# Designing a minibinder for a Chitinophagaceae LEA-2 domain protein

The target is a late embryogenesis abundant protein LEA-2 subgroup domain-containing protein from Chitinophagaceae.

Target sequence: MNWTTRITLLIGLCSTLACTAPKSFEYRDVRNIEIDKLGFDKSRIKLDLVYFNPNRFRVDIKKVDCEVYMNDQYLGRYQLDTLMRVPKQSEFVLPSSMQVDMRGVFKNALTVLLNKEVTMRVKGTTRVGKSGVFVNMPFTYEGKHKLDLLN

Starting binder sequence: MSRRERIRKRVRKSFKKAFEKYKKKIKKEFKKKGDEEEVEFYLQQQKIPLEILMEILIIILEILI

Here is the predicted structure of the unmutated complex.
């Protein structure tokens, strides 16, 4: 019972450990930024993120699903829910679209300008795979970004 | 350098620092979880949500100017 479970886990882990150390995607560019007003207080932000996969193996991105906050105000949700097979040693584009609640943006505008910082928070999951094996990874980020935007 | 270019540069620098701090935090929380290379692989893939967040913030700040 316990030994069978341990052997199964080891076999699964070996398939993910057989390659050279993985390298992060290289962020290269952002393109095709569009901002569409969707009504009184909502906008859609569209952009293309350009990355390079420096690994000697294919990486698959199946899902990115996260909620975004600025100074504790919900801004919107980013969702990518389609399989992207990223070939080894190649450039790829991650098309992105997010609906943003501009009331939260404008409510915080004075605070951001006066306090010279903004707190950003993201909560969500990613589903990324190598060699056909996918893992759901939870992601939670909170950070203060001091930007001094006056002058 | 224009104000827009200054905003982009400052935000990108701030997020680069934030990602390095995030990596250190996650490595501490997952210490002794077997192969460090596997953990490093998944940490490297977490950059995508942060880069999305970074670009959204840049766009929002440019709207507010």
């Amino acid at each position: 019972m316990n030994w069978t479970t341990r052997i199964t886990l080891l076999i699964g882990l070996c398939s993910t450990l057989a390659c050279t150390a993985p390298k992060s995607f290289e962020y290269r560019d952002v393109r095709n930024i569009e901002i569409d007003k969707l009504g009184f207080d909502k906008s859609r932000i569209k952009l293309d993120l350009v990355y390079f996969n420096p690994n000697r193996f294919r990486v698959d991105i199946k899902k990115v699903d996260c909620e975004v906050y600025m100074n504790d105000q919900y801004l919107g949700r980013y969702q990518l829910d389609t399989l992207m097979r990223v070939p080894k040693q190649s450039e790829f584009v991650l098309p992105s679209s997010m609906q943003v609640d501009m009331r939260g943006v404008f409510k915080n505008a004075l605070t951001v300008l006066l306090n010279k910082e903004v707190t950003m928070r993201v909560k969500g999951t990613t589903r990324v795979g190598k060699s056909g094996v996918f893992v759901n990874m939870p992601f939670t980020y909170e950070g203060k970004h001091k930007l001094d935007l006056l002058n | 350098m224009s104000r827009r270019e200054r905003i982009r540069k400052r935000v990108r620098k701030s997020f680069k620092k934030a990602f390095e701090k995030y990596k250190k935090k996650i490595k501490k929380e997952f210490k002794k979880k077997g192969d460090e290379e596997e953990v490093e692989f998944y940490l490297q893939q977490q950059k995508i949500p942060l880069e999305i967040l970074m670009e959204i913030l840049i766009i929002i700040l440019e709207i507010l100017i």

Every structure and binding outcome here is a computed prediction, and none has been measured.

## The middle of the binder's second helix

Let's begin by grafting I48Y + L57A onto the starting binder, our working design for now: its predicted grip on the target loosens greatly. Binder Ile48 originally rests against target Phe25, and Leu57 against target Met120. With one side chain enlarged and the other cut back, the complex has no reliable placement. Either replacement could be responsible, and we keep neither.

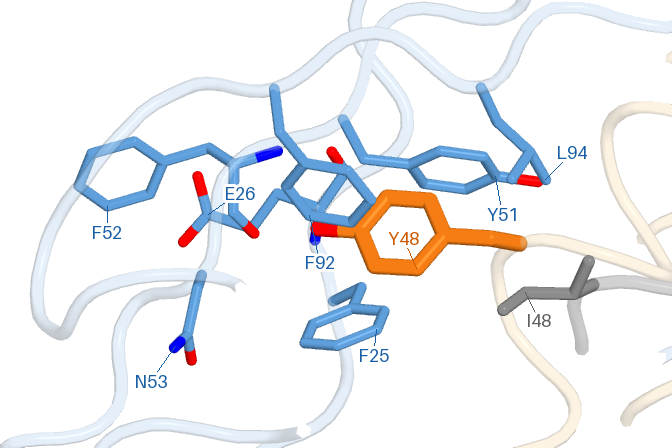
I48Y is overlaid on the earlier pose near target Phe25, Tyr51 and Leu94, with the old side chain gray, the new one orange and target residues blue. Only one of the repeated predictions is pictured each time, with dashes for its possible hydrogen bonds; only those that persist from model to model count as bonds in the text.

What L57R produces on its own is far weaker predicted binding. Again, no dependable pose emerges. Since the leucine lies against target Met120, we can infer that a long, charged arginine is a poor match for these oily surroundings. Leu57 stays.

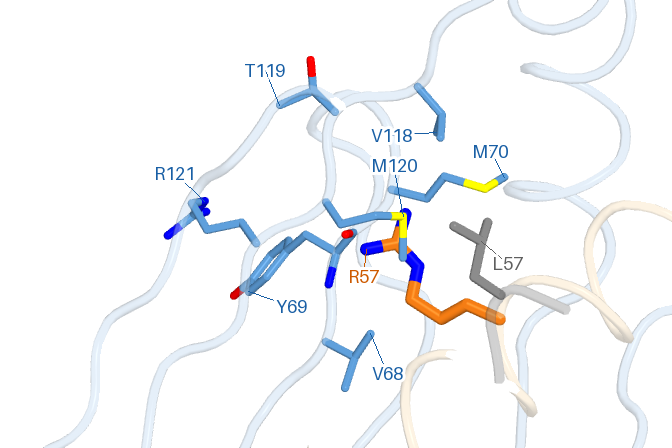
L57R is overlaid on the earlier pose near target Val68, Met70 and Met120.

## The first half of the second helix

Next, F41W on the binder: predicted binding is about level with the working design. The phenylalanine touches target Pro22, while the larger tryptophan also reaches Val59, Val128 and Lys130. Elsewhere, binder Tyr22 gains a backbone hydrogen bond, but Gln44 loses its bonds to the backbone of target Lys23 and Ser24. The gains and losses may simply cancel, and we keep Phe41.

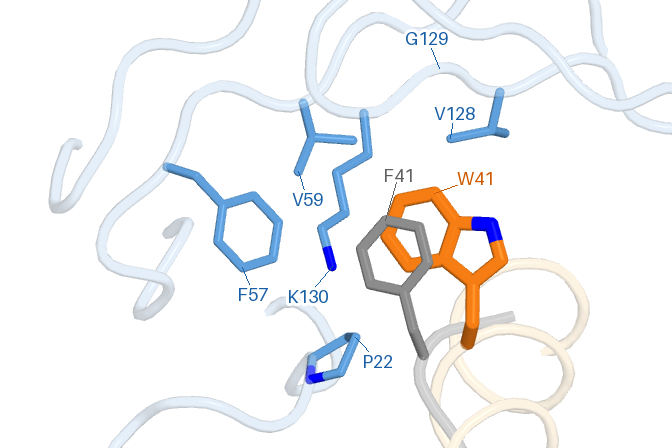
F41W is shown with target Pro22, Val59, Val128 and Lys130.

The binder bearing Q46M is predicted to underperform the working design. Glutamine both lies against target Phe139 and hydrogen-bonds to Thr126, whereas methionine can only do the first. Losing that bond may matter in this pose, although binder Phe41 and Gln44 give up contacts too. We leave the methionine behind.

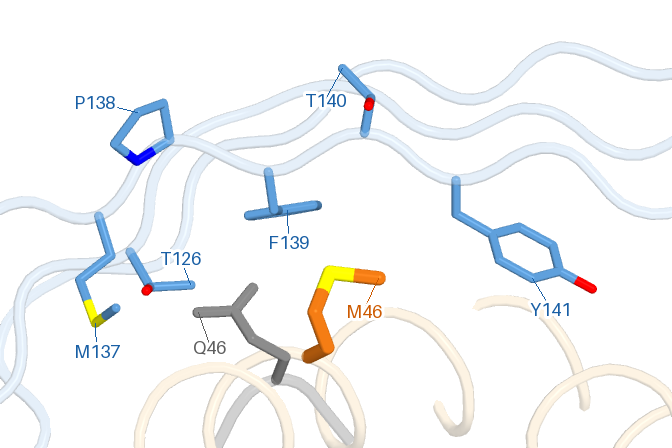
Q46M is shown with target Thr126, Met137 and Phe139.

Grafting Q45F onto the working design improves its predicted grip. The glutamine sits against target Phe25 and Val128. Phenylalanine keeps both and adds Val59 and Ile61, so a polar amide gives way to a ring that plausibly fills this hydrophobic pocket better. The pose shifts as well, with binder Ser14 moving from target His145 to Lys146 and Leu147. This becomes our working design.

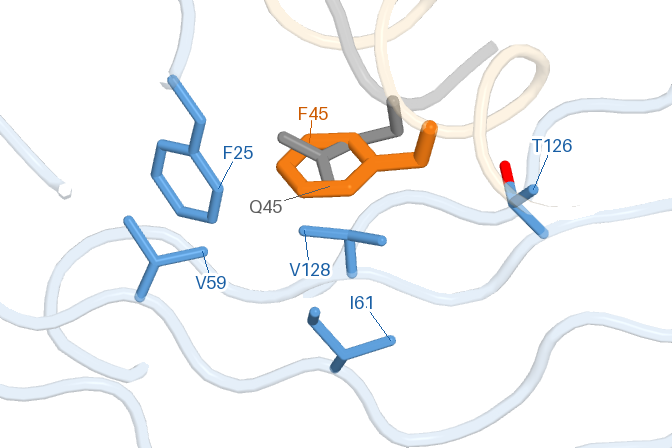
Q45F is shown with target Phe25, Val59, Ile61 and Val128, the old binder overlaid on the new pose.

What D35L produces is weaker predicted binding. Binder Asp35 has no lasting contact with the target, and leucine only grazes target Thr8. The pose shifts, and binder Arg10 and Ser14 lose contacts along target Lys146 to Leu149. The new hydrophobic side chain finds little to bury itself against, but the contacts do not tell us why the binder moves. Asp35 stays.

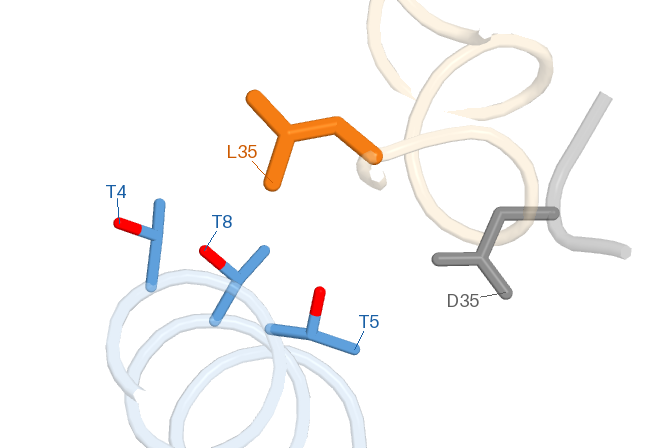
D35L is shown with target Thr4, Thr5 and Thr8, the old binder overlaid on the new pose.

Now a charge reversal, E51K, on the binder: predicted binding is down against the working design. The glutamate nestles against target Tyr27 and Tyr51 and hydrogen-bonds to the latter. Lysine ends up beside target Leu149 and Asn151, in a different pose altogether. A carboxylate can accept a hydrogen bond from a tyrosine hydroxyl and a charged lysine cannot, so Glu51 probably helps position the helix. We retain it.

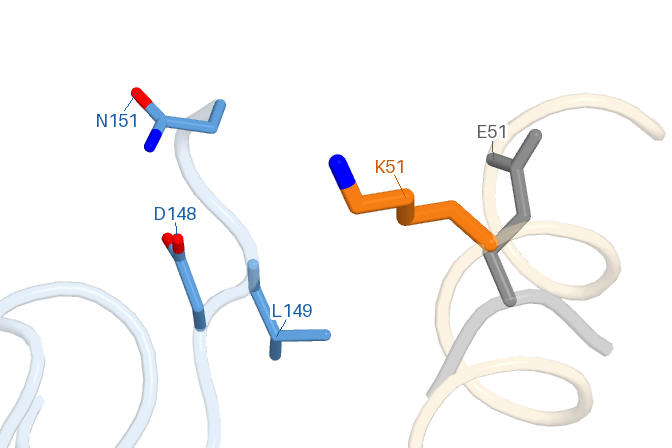
E51K is shown with target Asp148, Leu149 and Asn151, the old binder overlaid on the new pose.

The binder bearing Y42D is predicted to fall far short of the working design. Tyrosine covers target Val128 and Val135, while aspartate finds no stable partner and the binder docks differently. A short, charged side chain presumably cannot stand in for a broad ring over two valines, so Tyr42 remains.

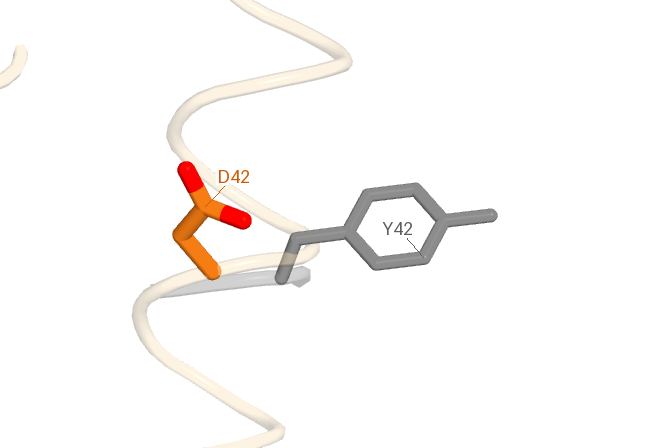
Y42D is shown with the old binder overlaid on the new pose and no target residue close enough to draw.

## The center of the interface and its neighbors

Grafting Q46V + L53I onto the working design leaves its predicted grip about unchanged. By now binder Gln46 has no hydrogen bond to target Thr126 to lose, and valine preserves its contact with Phe139. At binder position 53, isoleucine still meets target Val68 but trades Met98 for Val122. These look like roughly even exchanges, though opposing effects could be hiding in the pair. We do not adopt it.

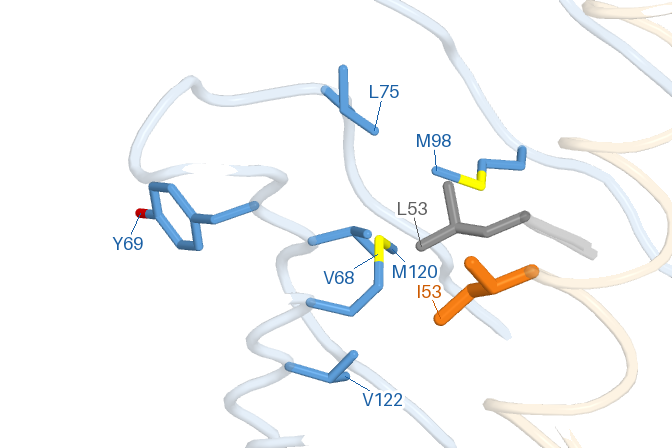
L53I is shown with target Val68, Met98, Met120 and Val122.

What F19L + L50F produces is much weaker predicted binding. Binder Phe19 and Leu50 both lean on target Tyr141, with Leu50 also touching Met120 and Val122. Afterward, Leu19 has no consistent contact, Phe50 lies against target Leu38 instead, and the pose has shifted. Both new residues are hydrophobic, which suggests that shape matters around Tyr141, but we cannot separate their effects. Both are dropped.

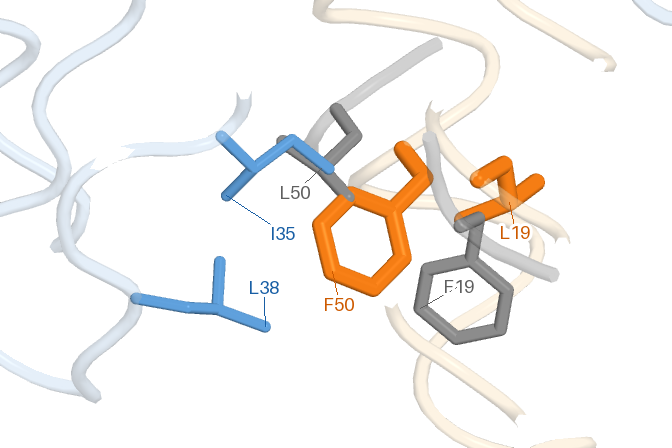
F19L + L50F is shown with target Ile35 and Leu38, the old binder overlaid on the new pose.

L53Q + L57F on the binder: predicted binding is sharply down against the working design. Leu53 sits on target Val68 and Met98, and Leu57 now sits on target Ala109. The altered binder cannot be placed with any confidence. An amide among nonpolar residues could be costly, and so could a bulky ring in a space that fits leucine. We carry neither forward.

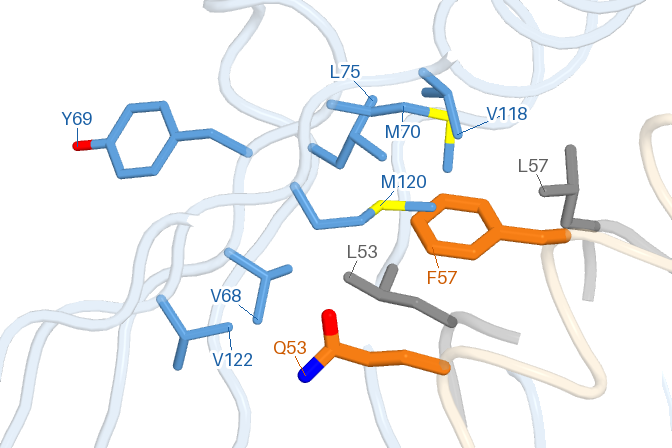
L53Q + L57F is overlaid on the earlier pose near target Val68, Met70, Met120 and Val122.

The binder bearing E38R + F45H is predicted to do worse than the working design. Glu38 touches target Pro22 and forms a salt bridge with Lys130, while Phe45 occupies its hydrophobic pocket. In the resulting, different pose, Arg38 has no steady partner and His45 only brushes target Phe40. Charge repulsion from the lysine and a more polar ring in the pocket are both plausible causes. We set the pair aside.

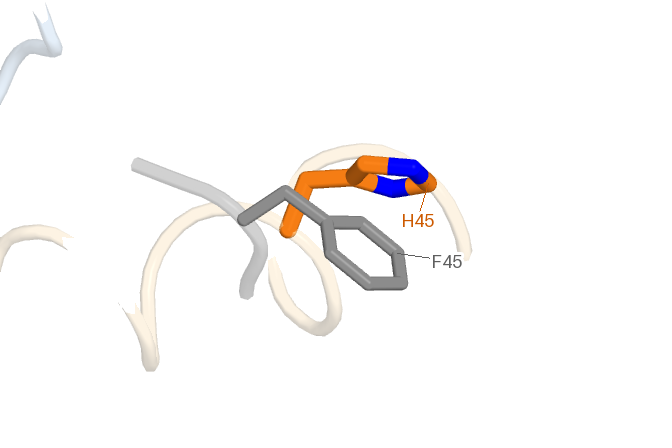
F45H is shown with the old binder overlaid on the new pose and no target residue close enough to draw.

Grafting P49W + E51W onto the working design severely loosens its predicted grip. Compact Pro49 fits against target Cys66 and Val122, and Glu51 engages target Tyr27 and Tyr51. With the tryptophans, no trustworthy pose is found. Crowding is a likely cause, and the carboxylate is gone too, but we cannot apportion the blame. The working design stands.

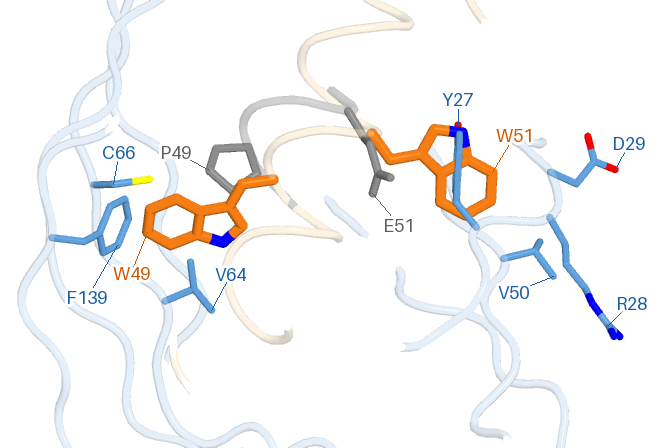
P49W + E51W is overlaid on the earlier pose near target Tyr27, Val64, Cys66 and Phe139.

## Between the center and the rim

What E37D + L53I produces is tighter predicted binding. At the rim, the shorter Asp37 touches target Ala21 just as the glutamate does. In the center, Ile53 keeps target Met98 and exchanges Val68 for Met120, while binder Ile60 picks up target Val105. Better hydrophobic packing is a possibility, but some contacts are lost elsewhere, and L53I brought no clear gain alongside Q46V. Neither replacement can take the credit alone, and both join the working design.

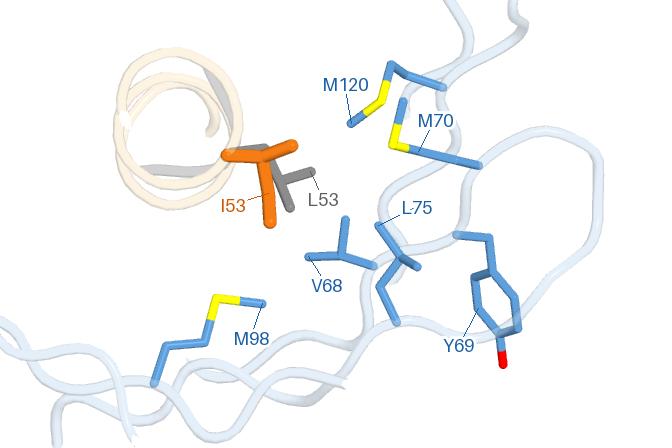
L53I is shown with target Val68, Met70, Met98 and Met120.

Y42K on the binder: predicted binding is far below the working design. The tyrosine now spans target Val128, Lys130, Val135 and Met137. Lysine holds on to none of them, and the binder takes up another pose. Since both a negative and a positive side chain fare badly here, the likely issue is loss of the ring's broad packing surface. We keep Tyr42.

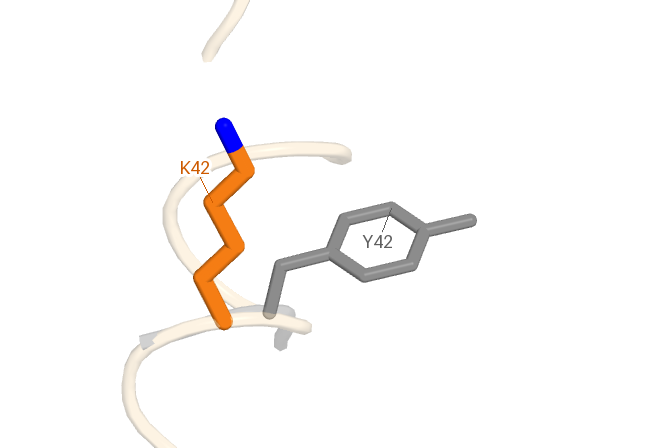
Y42K is shown with the old binder overlaid on the new pose and no target residue close enough to draw.

The binder bearing D35L, this time on the updated background, is predicted to trail the working design. Neither aspartate nor leucine makes a persistent target contact. Yet the pose shifts again, and binder Ser14, Ala18 and Phe19 come away from target Leu147, His145 and Tyr141, respectively. The effect seems indirect, perhaps acting through the arrangement of the binder's helices. Asp35 is retained.

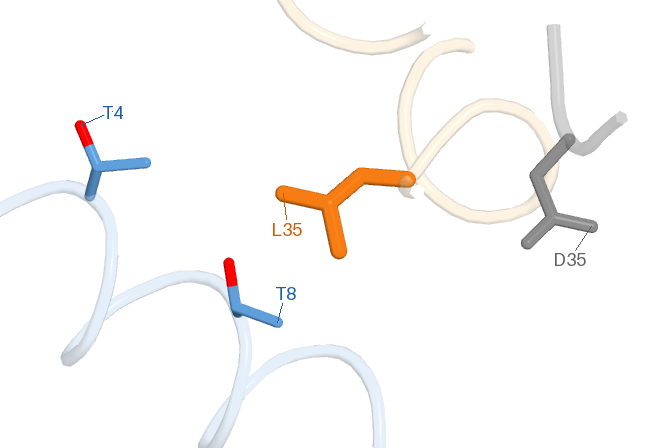
D35L is shown with target Thr4 and Thr8, the old binder overlaid on the new pose.

Grafting I26V onto the working design loosens its predicted grip. This position in the binder's first helix has no regular contact with the target before or after. Elsewhere, binder Asp37, Tyr42 and Pro49 lose contacts, while Leu64 gains one. Removing a methyl group might disturb the binder's own packing, but the contacts do not establish a cause. Ile26 stays.

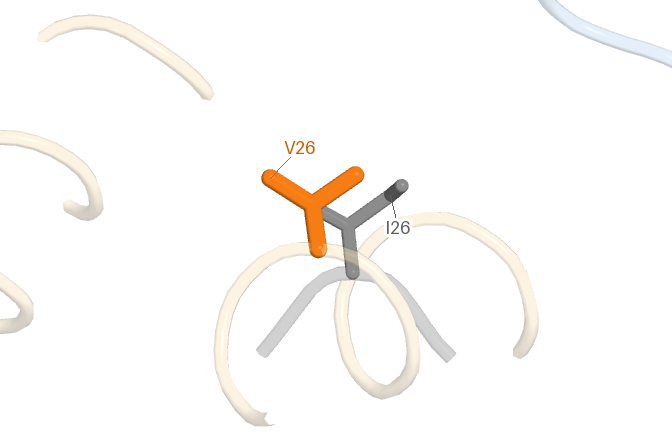
I26V is shown with no target residue close enough to draw.

## What this target wants from a binder

The best design overall carries E37D + Q45F + L53I. It is predicted to bind far better than the starting binder, and its interface is modelled with confidence.

Final binder sequence: MSRRERIRKRVRKSFKKAFEKYKKKIKKEFKKKGDEDEVEFYLQFQKIPLEIIMEILIIILEILI

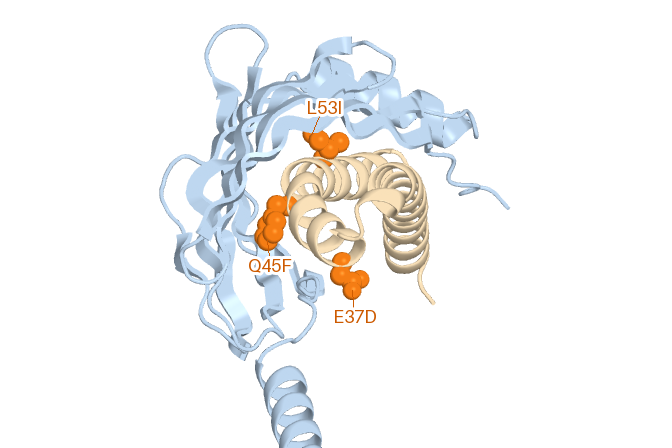
The whole final complex is shown with the target pale blue, the binder pale orange and the side chains of E37D + Q45F + L53I as orange spheres.

The predictions favor a long, mostly hydrophobic helix face with aromatic rings near one end. Binder Phe45, the only gain traced to a single replacement, fits among target Phe25, Val59, Ile61 and Val128. Tyr42 covers the neighboring patch around target Val135 and Met137. Position 41 accepts either phenylalanine or tryptophan.

Farther along, the favored designs keep compact or medium-sized nonpolar residues at binder positions 48, 49, 50, 53 and 57, facing target residues such as Tyr78, Met98, Ala109 and Met120. Most of that evidence comes from paired replacements, so the individual preferences are less certain. Binder Ile60 and Leu64 extend this face onto the target's helix, and Phe19 and Tyr22 from the binder's first helix rest on target Tyr141.

Among the polar contacts, the predictions favor glutamate at binder position 51, bonded to target Tyr51. The salt bridge from binder Glu38 to target Lys130 also looks worth keeping, although it is never tested alone.

They argue against either charge at position 42, arginine at 57, lysine at 51, methionine at 46 and paired tryptophans at 49 and 51. Finally, they favor leaving binder Ile26 and Asp35 in place: even a residue with no steady hold on the target can affect predicted binding.